# A nanobody interface with ribosomal protein bL25

The target is large ribosomal subunit protein bL25 from the Parcubacteria group.

Target sequence: MLQLEVKPRDAEESNDALRGEGLMPAVFYGPKEKTTPIAVDARRFTHTWKEAGETTVITLTGVGEEKDTLIHDVQFHPVTGLPLHADFYVLEKGKKITINVPLSFIGAAPAEKEGHIIVKALHEIEIEVAPAQLPHDLPVDIAQLVNVGDHITAGNVKIPSSATLITDPEDIVVSVVEFKEEKVEAPAPVAGVAAEGAPAAAGAEAPAEGGESAGGKGKEEKKVEKKSE

Starting nanobody, numbered sequentially along the chain: EVQLVESGGRLVRTGGSLRLSCAASGDTFSIYVMGWFRQAPGKEREVVAEILLKRNIKWHADFVKGRFTISRDNAKNTVYLQMNSLKPEDTAVYYCAAMGPIPESDGWNHWGQGTQVTVSS

Computed backbone of the complex, before any changes:
């Protein structure tokens, strides 16, 4: 059980003054909780967060009755990496939640040693679980993946006995596919070059949104504009 | 100011399905939890489901578990309640609600006007 001592603060207090004293501004809230601004020792928060991650219950002390919480959001300074602010969501006792839990692929697949490819189709699965029994991750043992066509489904992932699988049990988590030696073709977009009067430079950039990472330009640029205060 | 507008309530038969929508507009950056409540005539308002917007953590009340599912569309700031296997006792006005950062407020600071769901036998 992780605990973190916090203290109430006035929401009008200067965040820079708090941070100058080694404190991080934070807030907790919940369906039966008043939204409460708090301050917490930045070093203790960083240590606790490093240990807990986002899937471990943290008990807040110093605000009267102890409150079991999950970290809902953390903001970090882009240059120093120091935590700037955190949101804690107060959990109700006995209330099961539905949450995505990351998968941890363990072991070595014999199929990889034979040159086949392991395709990890899911990196997390959704389960319903009491917060006190929430696993940090779910191990998936890939040592059984020997032959092309072998797979593990979401229903085959071991979850705590207190949890219920929400992800479709038939969904493929990881599978073995045959490695195909693919001949690298000479760049066949000669048709684009032949029509190159314009399109080679102009067309290369427009349709590239599907494969962008979570840090893609479209969403983060909008966030930056919306966060200007 | 956050504004919540529910839609989708109507008359359906027992065993039927219905999807409610709640569109959030205004200062939606300031809300971090949304949920569905319902109130039948002569009864107290009760929570049906909740969703934590930043992590999509969800909760459903026991009386709807397996039948109702809360979800959201990140692109539209819209939260849904998919209602399956409807029963006459599901008849109620359904409300969308949200939690915002107003200090010292009760948790649910923003409410929609409600949408009527009627389940006939």
């Amino acid at each position: 059980m992780l605990q973190l001592e916090v203290k109430p603060r006035d929401a009008e207090e200067s965040n820079d003054a708090l941070r100058g004293e080694g404190l991080m501004p934070a807030v907790f809230y919940g369906p039966k909780e008043k939204t409460t601004p708090i301050a917490v020792d930045a070093r203790r928060f960083t240590h606790t967060w490093k240990e807990a991650g986002e899937t471990t219950v943290i008990t807040l002390t110093g605000v009267g009755e102890e409150k079991d919480t999950l970290i809902h959001d953390v903001q970090f300074h882009p240059v120093t990496g120091l935590p700037l602010h955190a949101d804690f969501y107060v959990l109700e006792k006995g209330k099961k939640i539905t949450i995505n839990v990351p998968l941890s692929f363990i072991g070595a697949a014999p199929a990889e040693k034979e040159g086949h490819i392991i395709v990890k189709a899911l990196h997390e699965i959704e389960i319903e679980v009491a917060p006190a029994q929430l696993p940090h991750d779910l191990p998936v043992d890939i040592a059984q993946l020997v032959n092309v066509g072998d797979h593990i489904t979401a229903g085959n992932v071991k979850i705590p006995s207190s949890a219920t699988l929400i992800t479709d049990p038939e969904d493929i988590v990881v599978s073995v596919v045959e490695f195909k030696e693919e001949k690298v073709e000479a760049p066949a977009p000669v048709a684009g070059v032949a029509a190159e009067g314009a399109p080679a430079a102009a067309g290369a950039e427009a349709p590239a949104e599907g494969g962008e990472s979570a840090g893609g330009k479209g969403k983060e640029e909008k966030k930056v504009e919306k966060k200007s205060e | 100011e956050v504004q919540l507008v529910e839609s989708g309530g109507r008359l359906v038969r027992t065993g039927g399905s219905l999807r409610l929508s709640c569109a959030a507009s205004g200062d939606t950056f300031s809300i971090y939890v949304m949920g569905w409540f319902r109130q039948a005539p002569g009864k107290e308002r009760e929570v049906v489901a909740e969703i934590l917007l930043k992590r999509n953590i969800k909760w459903h009340a026991d009386f709807v578990k397996g039948r109702f599912t809360i979800s959201r569309d990140n692109a539209k700031n819209t939260v849904y309640l998919q209602m399956n296997s409807l029963k006459p006792e599901d008849t109620a006005v359904y409300y969308c609600a949200a939690m915002g950062p107003i200090p010292e407020s009760d948790g649910w600071n923003h409410w929609g006007q409600g949408t009527q769901v009627t389940v006939s036998s």

All structures and outcomes here come from comparing computed predictions, and none is measured.

## CDR2 and the tip of CDR3

How does K58I stack up against the starting design, our first template? Binder Lys58, in CDR2, pairs its backbone with target Thr98 and forms a salt bridge with target Glu126.

Predicted binding is roughly level, so the template stays. Ile58 keeps the backbone hydrogen bond and rests against Thr98, while the salt bridge and the packing of binder Lys65 against target Glu128 disappear. The new contact may offset those losses.

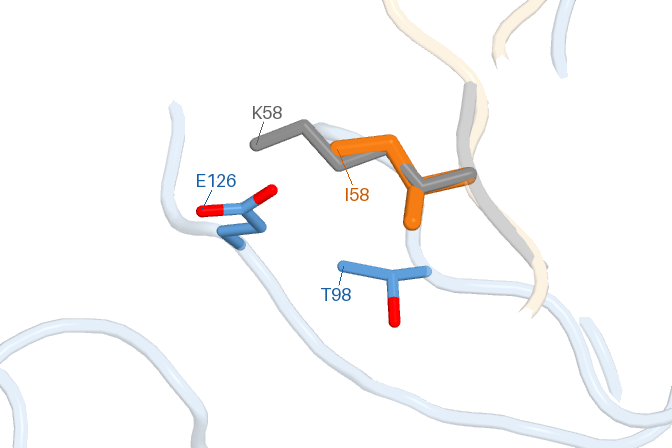
K58I beside target Thr98 and Glu126, with the old side chain gray, the new one orange and target residues blue. Dashes in these pictures mark polar contacts in a single prediction; the discussion ignores those that don't recur across predictions.

Is the K54N variant predicted to bind better or worse than the template? Binder Lys54 lies against target His72, hydrogen-bonds to it through the backbone and forms a salt bridge with target Asp73.

Far worse, by prediction. Asn54 retains only the packing against His72, and the binder shifts. A short, neutral amide probably cannot replace lysine's reach and charge.

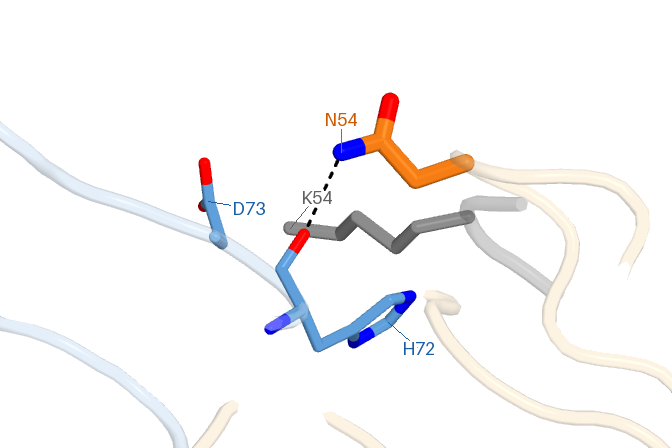
K54N with target His72 and Asp73.

Is I57Y a predicted gain-of-affinity substitution? Binder Ile57 nestles against target Ile97 and Ile99, two hydrophobic residues on one strand.

No, it sharply reduces predicted affinity. The variant cannot be placed reliably on the target, so its contacts are unknown. Tyrosine's broad ring and hydroxyl may fit poorly in this aliphatic patch.

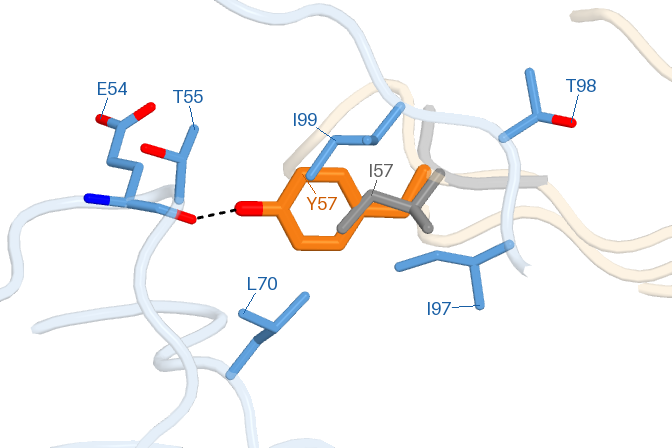
I57Y among target residues including Leu70, Ile97 and Ile99.

What verdict would you give P103A? Binder Pro103, in CDR3, only grazes target Thr35.

Neutral; modelled binding is flat, and proline stays. Ala103 is just as loosely engaged, and binder Lys65 stops packing against target Glu128. The proline ring seems to contribute little in this template.

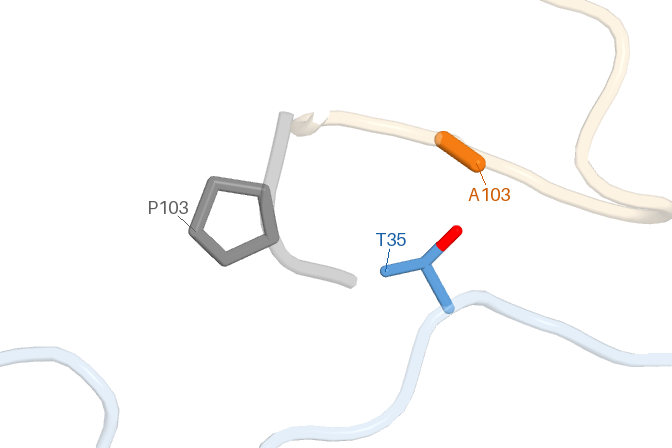
P103A near target Thr35, with the old binder laid onto the new pose.

Is K58E expected to make a better or a worse binder? It reverses the charge of binder Lys58, the partner of target Glu126 and of the Thr98 backbone.

A much worse one is predicted, with no dependable binding geometry. Since isoleucine is tolerated here, losing the positive charge is unlikely to be the cause. Repulsion between the new glutamate and Glu126 is more plausible.

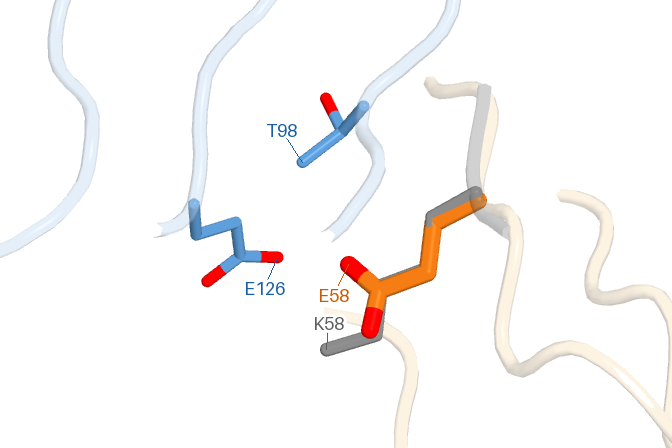
K58E with target Thr98 and Glu126.

## Around target His72, Tyr89 and Lys95

How does L52Y/K58L/G107H compare with the template? Binder Leu52 sits against target His72 and Tyr89, Lys58 engages target Thr98 and Glu126, and Gly107 skims target Gly30, Pro31 and Glu33.

It falls far behind in predicted binding, and its placement is too uncertain to read contacts from. Added bulk at binder position 52 or 107 could crowd the interface, but no single substitution can be blamed.

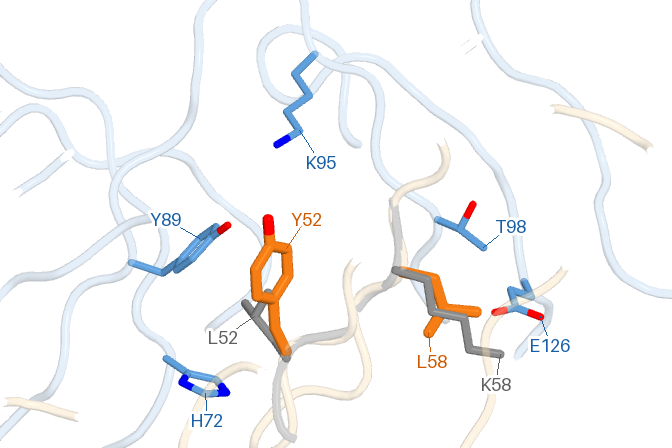
L52Y/K58L laid onto the earlier design's pose, with target His72, Tyr89, Lys95, Thr98 and Glu126.

Would L52A be expected to bind better or worse than the template? It trims the binder leucine touching target His72 and Tyr89 to a methyl group.

Better, according to the prediction, and this variant becomes the template. Ala52 still touches both residues. Binder Ile57 now reaches target Tyr89 and binder Trp108 hydrogen-bonds to the backbone of target Pro31, although binder Glu50 loses its hydrogen bond to Tyr89. The smaller side chain probably lets its neighbours settle closer.

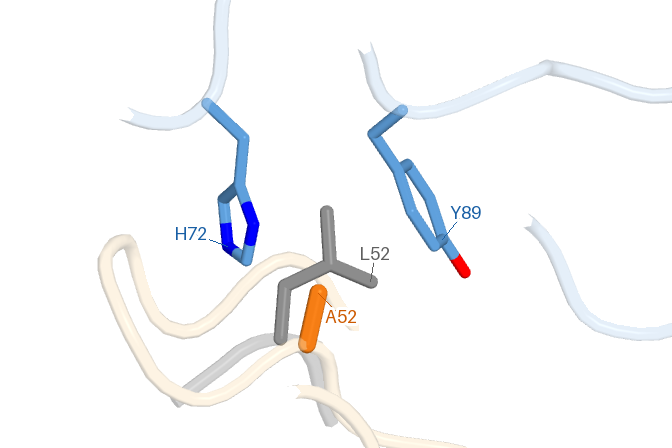
L52A with target His72 and Tyr89.

Does W59D gain predicted affinity? Binder Trp59 leans on target Lys95.

No, it reduces computed affinity. Asp59 still touches Lys95 and adds a salt bridge to it, and binder Glu50 regains its bond to target Tyr89. However, the new carboxylate sits close to target Glu92. That repulsion, along with the loss of tryptophan's large surface, may outweigh the gains.

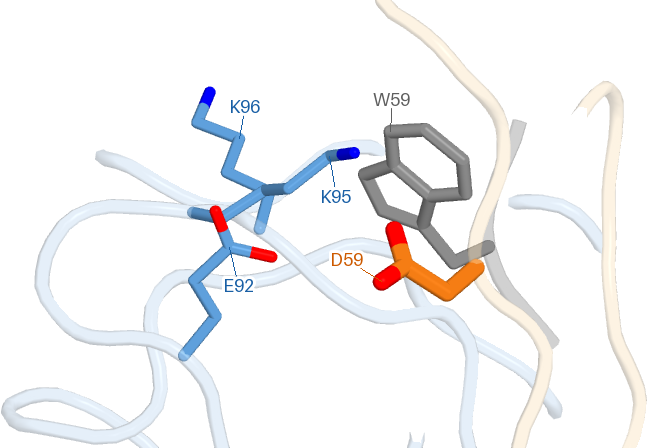
W59D with target Glu92, Lys95 and Lys96.

## CDR3 and CDR2 along the target backbone

What is the verdict on R55N/E104Y/S105H? Binder Arg55 hydrogen-bonds to the backbone of target Glu54 and Ile71, lies against Glu54 and His72, and forms a salt bridge with Glu54. Binder Glu104 pairs its backbone with target Thr35, while Ser105 brushes target Glu33, Lys34 and Thr35.

Unfavourable; predicted binding goes down. Asn55 touches and hydrogen-bonds to His72 alone. Tyr104 keeps the Thr35 pairing, bonds to the backbone of target Arg9 and meets target Pro37, while His105 stays peripheral. Binder Ile57 gains target Leu70, but binder Trp108 loses its bond to target Pro31. Losing arginine's network is a plausible cause, though the variant does not isolate it.

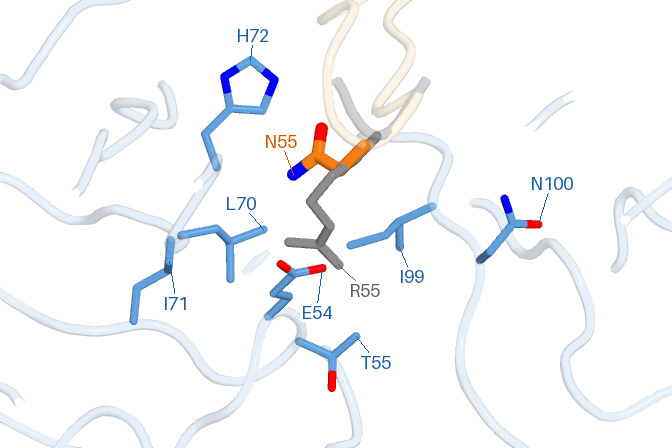
R55N among target residues including Glu54, Ile71 and His72.

Is K58I/G100Q/S105T expected to give a better or a worse binder? Binder Lys58 contacts target Thr98 and Glu126, while binder Gly100 and Ser105 make only glancing contact around target Thr35.

A better one is predicted, and all three substitutions enter the template. Ile58 keeps the Thr98 contacts without the salt bridge, Thr105 pairs its backbone with Thr35, and Gln100 finds no consistent partner on the target. Binder Ile57 and Pro101 gain contacts with target Leu70 and Tyr29 respectively, while binder Trp108 loses its bond to target Pro31.

Isoleucine and threonine both favor extended backbones, which could support this pairing. K58I alone is neutral in the starting design, so the gain may depend on the CDR3 changes or on the combination.

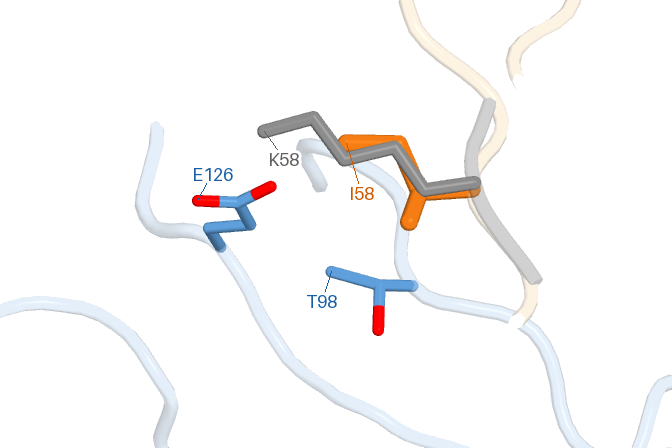
K58I with target Thr98 and Glu126.

How does M99R stack up against this template? Binder Met99 lies across target Tyr29, Gly30 and Pro31.

It comes out ahead on modelled binding and is carried forward. Arg99 stays against Tyr29 and hydrogen-bonds to the backbone of target Gly30 and Glu33. Binder Tyr32 gains packing against target His72 and Asp73, plus a hydrogen bond to Asp73. Meanwhile, binder Lys54 loses its Asp73 salt bridge, and binder Val33 and Trp108 come away from target Tyr89 and Pro31 respectively. Arginine probably suits the site because its stem packs much as methionine does, while its tip donates hydrogen bonds to the loop's carbonyls.

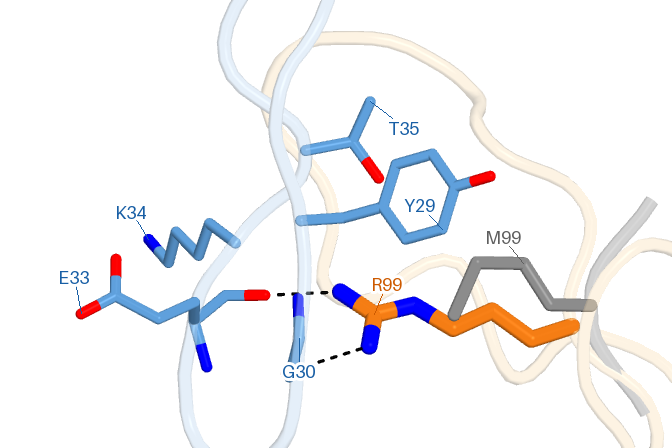
M99R near target Tyr29, Gly30 and Glu33, with the old binder laid onto the new pose.

## CDR2 facing target His72

Is R55Y predicted to bind better or worse than the template? Binder Arg55 bonds to the backbone of target Glu54 and Ile71 and rests against Glu54 and His72.

Much worse, the prediction says. Tyr55 keeps those contacts, adds packing against target Thr55, Ile71 and Ile99, and pairs its backbone with target Asn100. Yet the binder moves. Its Lys54 gains a salt bridge with target Glu54 but loses the backbone bond to His72, its Ala52 leaves His72, and its Trp59 leaves target Lys95. The ring seems to fit only at its neighbours' expense.

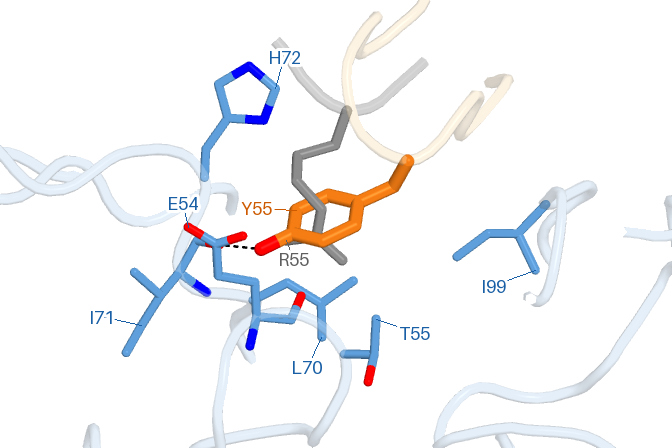
R55Y with target Glu54, Thr55, Leu70, Ile71, His72 and Ile99.

Is A52W a predicted gain-of-affinity substitution? Binder Ala52 is tucked against target His72 and Tyr89.

No, predicted affinity drops steeply. Trp52 keeps both contacts and extends to target Tyr29, Gly30 and Pro31. However, binder Tyr32 loses its packing against target His72 and Asp87, as does binder Val33 against Tyr29. The indole probably acts as a wedge that displaces CDR1.

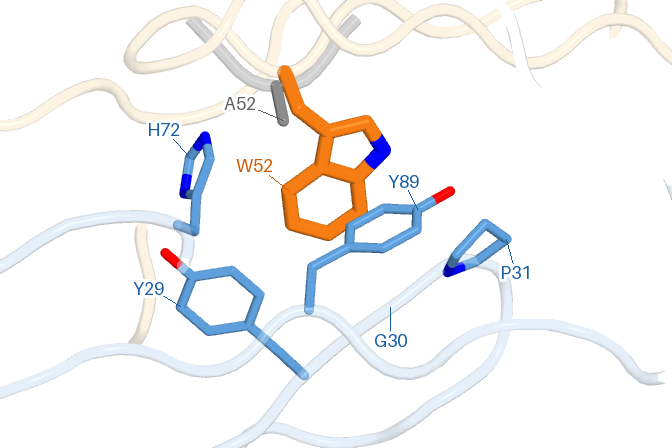
A52W with target Tyr29, Gly30, Pro31, His72 and Tyr89.

What verdict does A52V/N56F/I58Y earn? Binder Ala52 touches target His72 and Tyr89, Asn56 skims target Thr98, Ile99 and Asn100, and Ile58 packs and pairs with target Thr98.

Strongly unfavourable; computed binding falls a long way. Val52 keeps its partners, Phe56 meets Asn100, and Tyr58 holds Thr98 while touching and hydrogen-bonding to target Glu126. The binder shifts, regaining the salt bridge from its Lys54 to target Asp73 and bringing its Asp106 against target Lys34. In CDR1, Tyr32 loses Asp73 and Val33 loses target Tyr29. Added bulk may again unseat that loop, but the three effects cannot be separated.

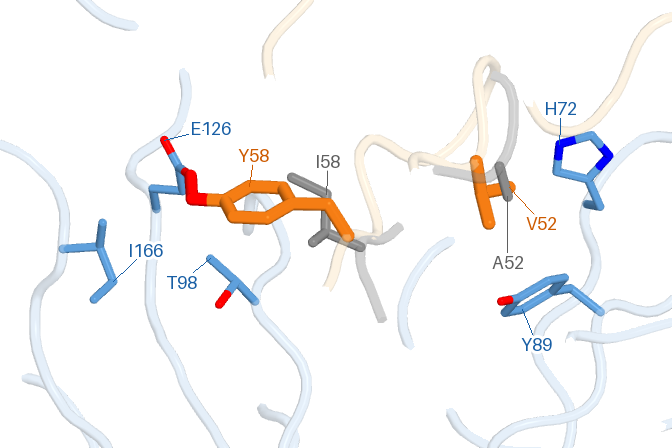
A52V/I58Y with target His72, Tyr89, Thr98, Glu126 and Ile166.

## The whole interface

The best design is L52A/K58I/M99R/G100Q/S105T. It is predicted to bind far better than the start, with a confidently modelled interface.

Final sequence: EVQLVESGGRLVRTGGSLRLSCAASGDTFSIYVMGWFRQAPGKEREVVAEIALKRNIIWHADFVKGRFTISRDNAKNTVYLQMNSLKPEDTAVYYCAARQPIPETDGWNHWGQGTQVTVSS

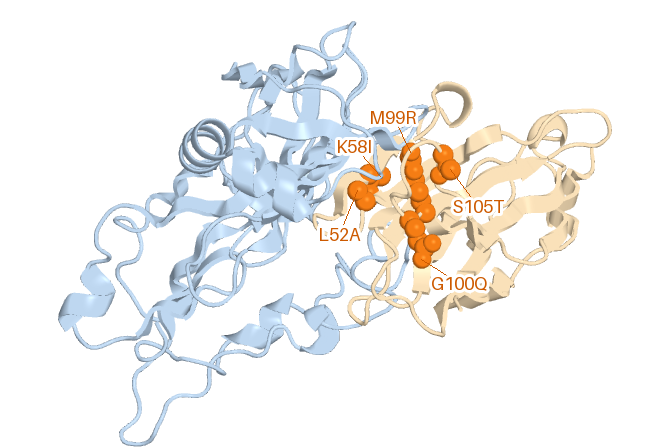
The final complex, with the target pale blue, the binder pale orange and the substituted side chains as orange spheres.

What does this target want from a binder?

The predictions favor backbone pairing in two places: binder position 58 with target Thr98, and binder positions 104 and 105 with target Thr35. Between them, they favor a small residue at binder position 52 against target His72 and Tyr89, and aliphatic Ile57 against target Leu70, Tyr89, Ile97 and Ile99. Arginines at binder positions 55 and 99 supply long side chains that can bond to the target's backbone. Binder Lys54 and Trp59 are preferred to the shorter replacements tried, and CDR1's Tyr32 and Val33 appear worth keeping in contact.

The predictions disfavor aromatic bulk at binder positions 52, 55 and 57, and acidic residues at 58 and 59, near target Glu126 and Glu92. Extra contacts from one side chain seem a poor trade when they displace the residues around it.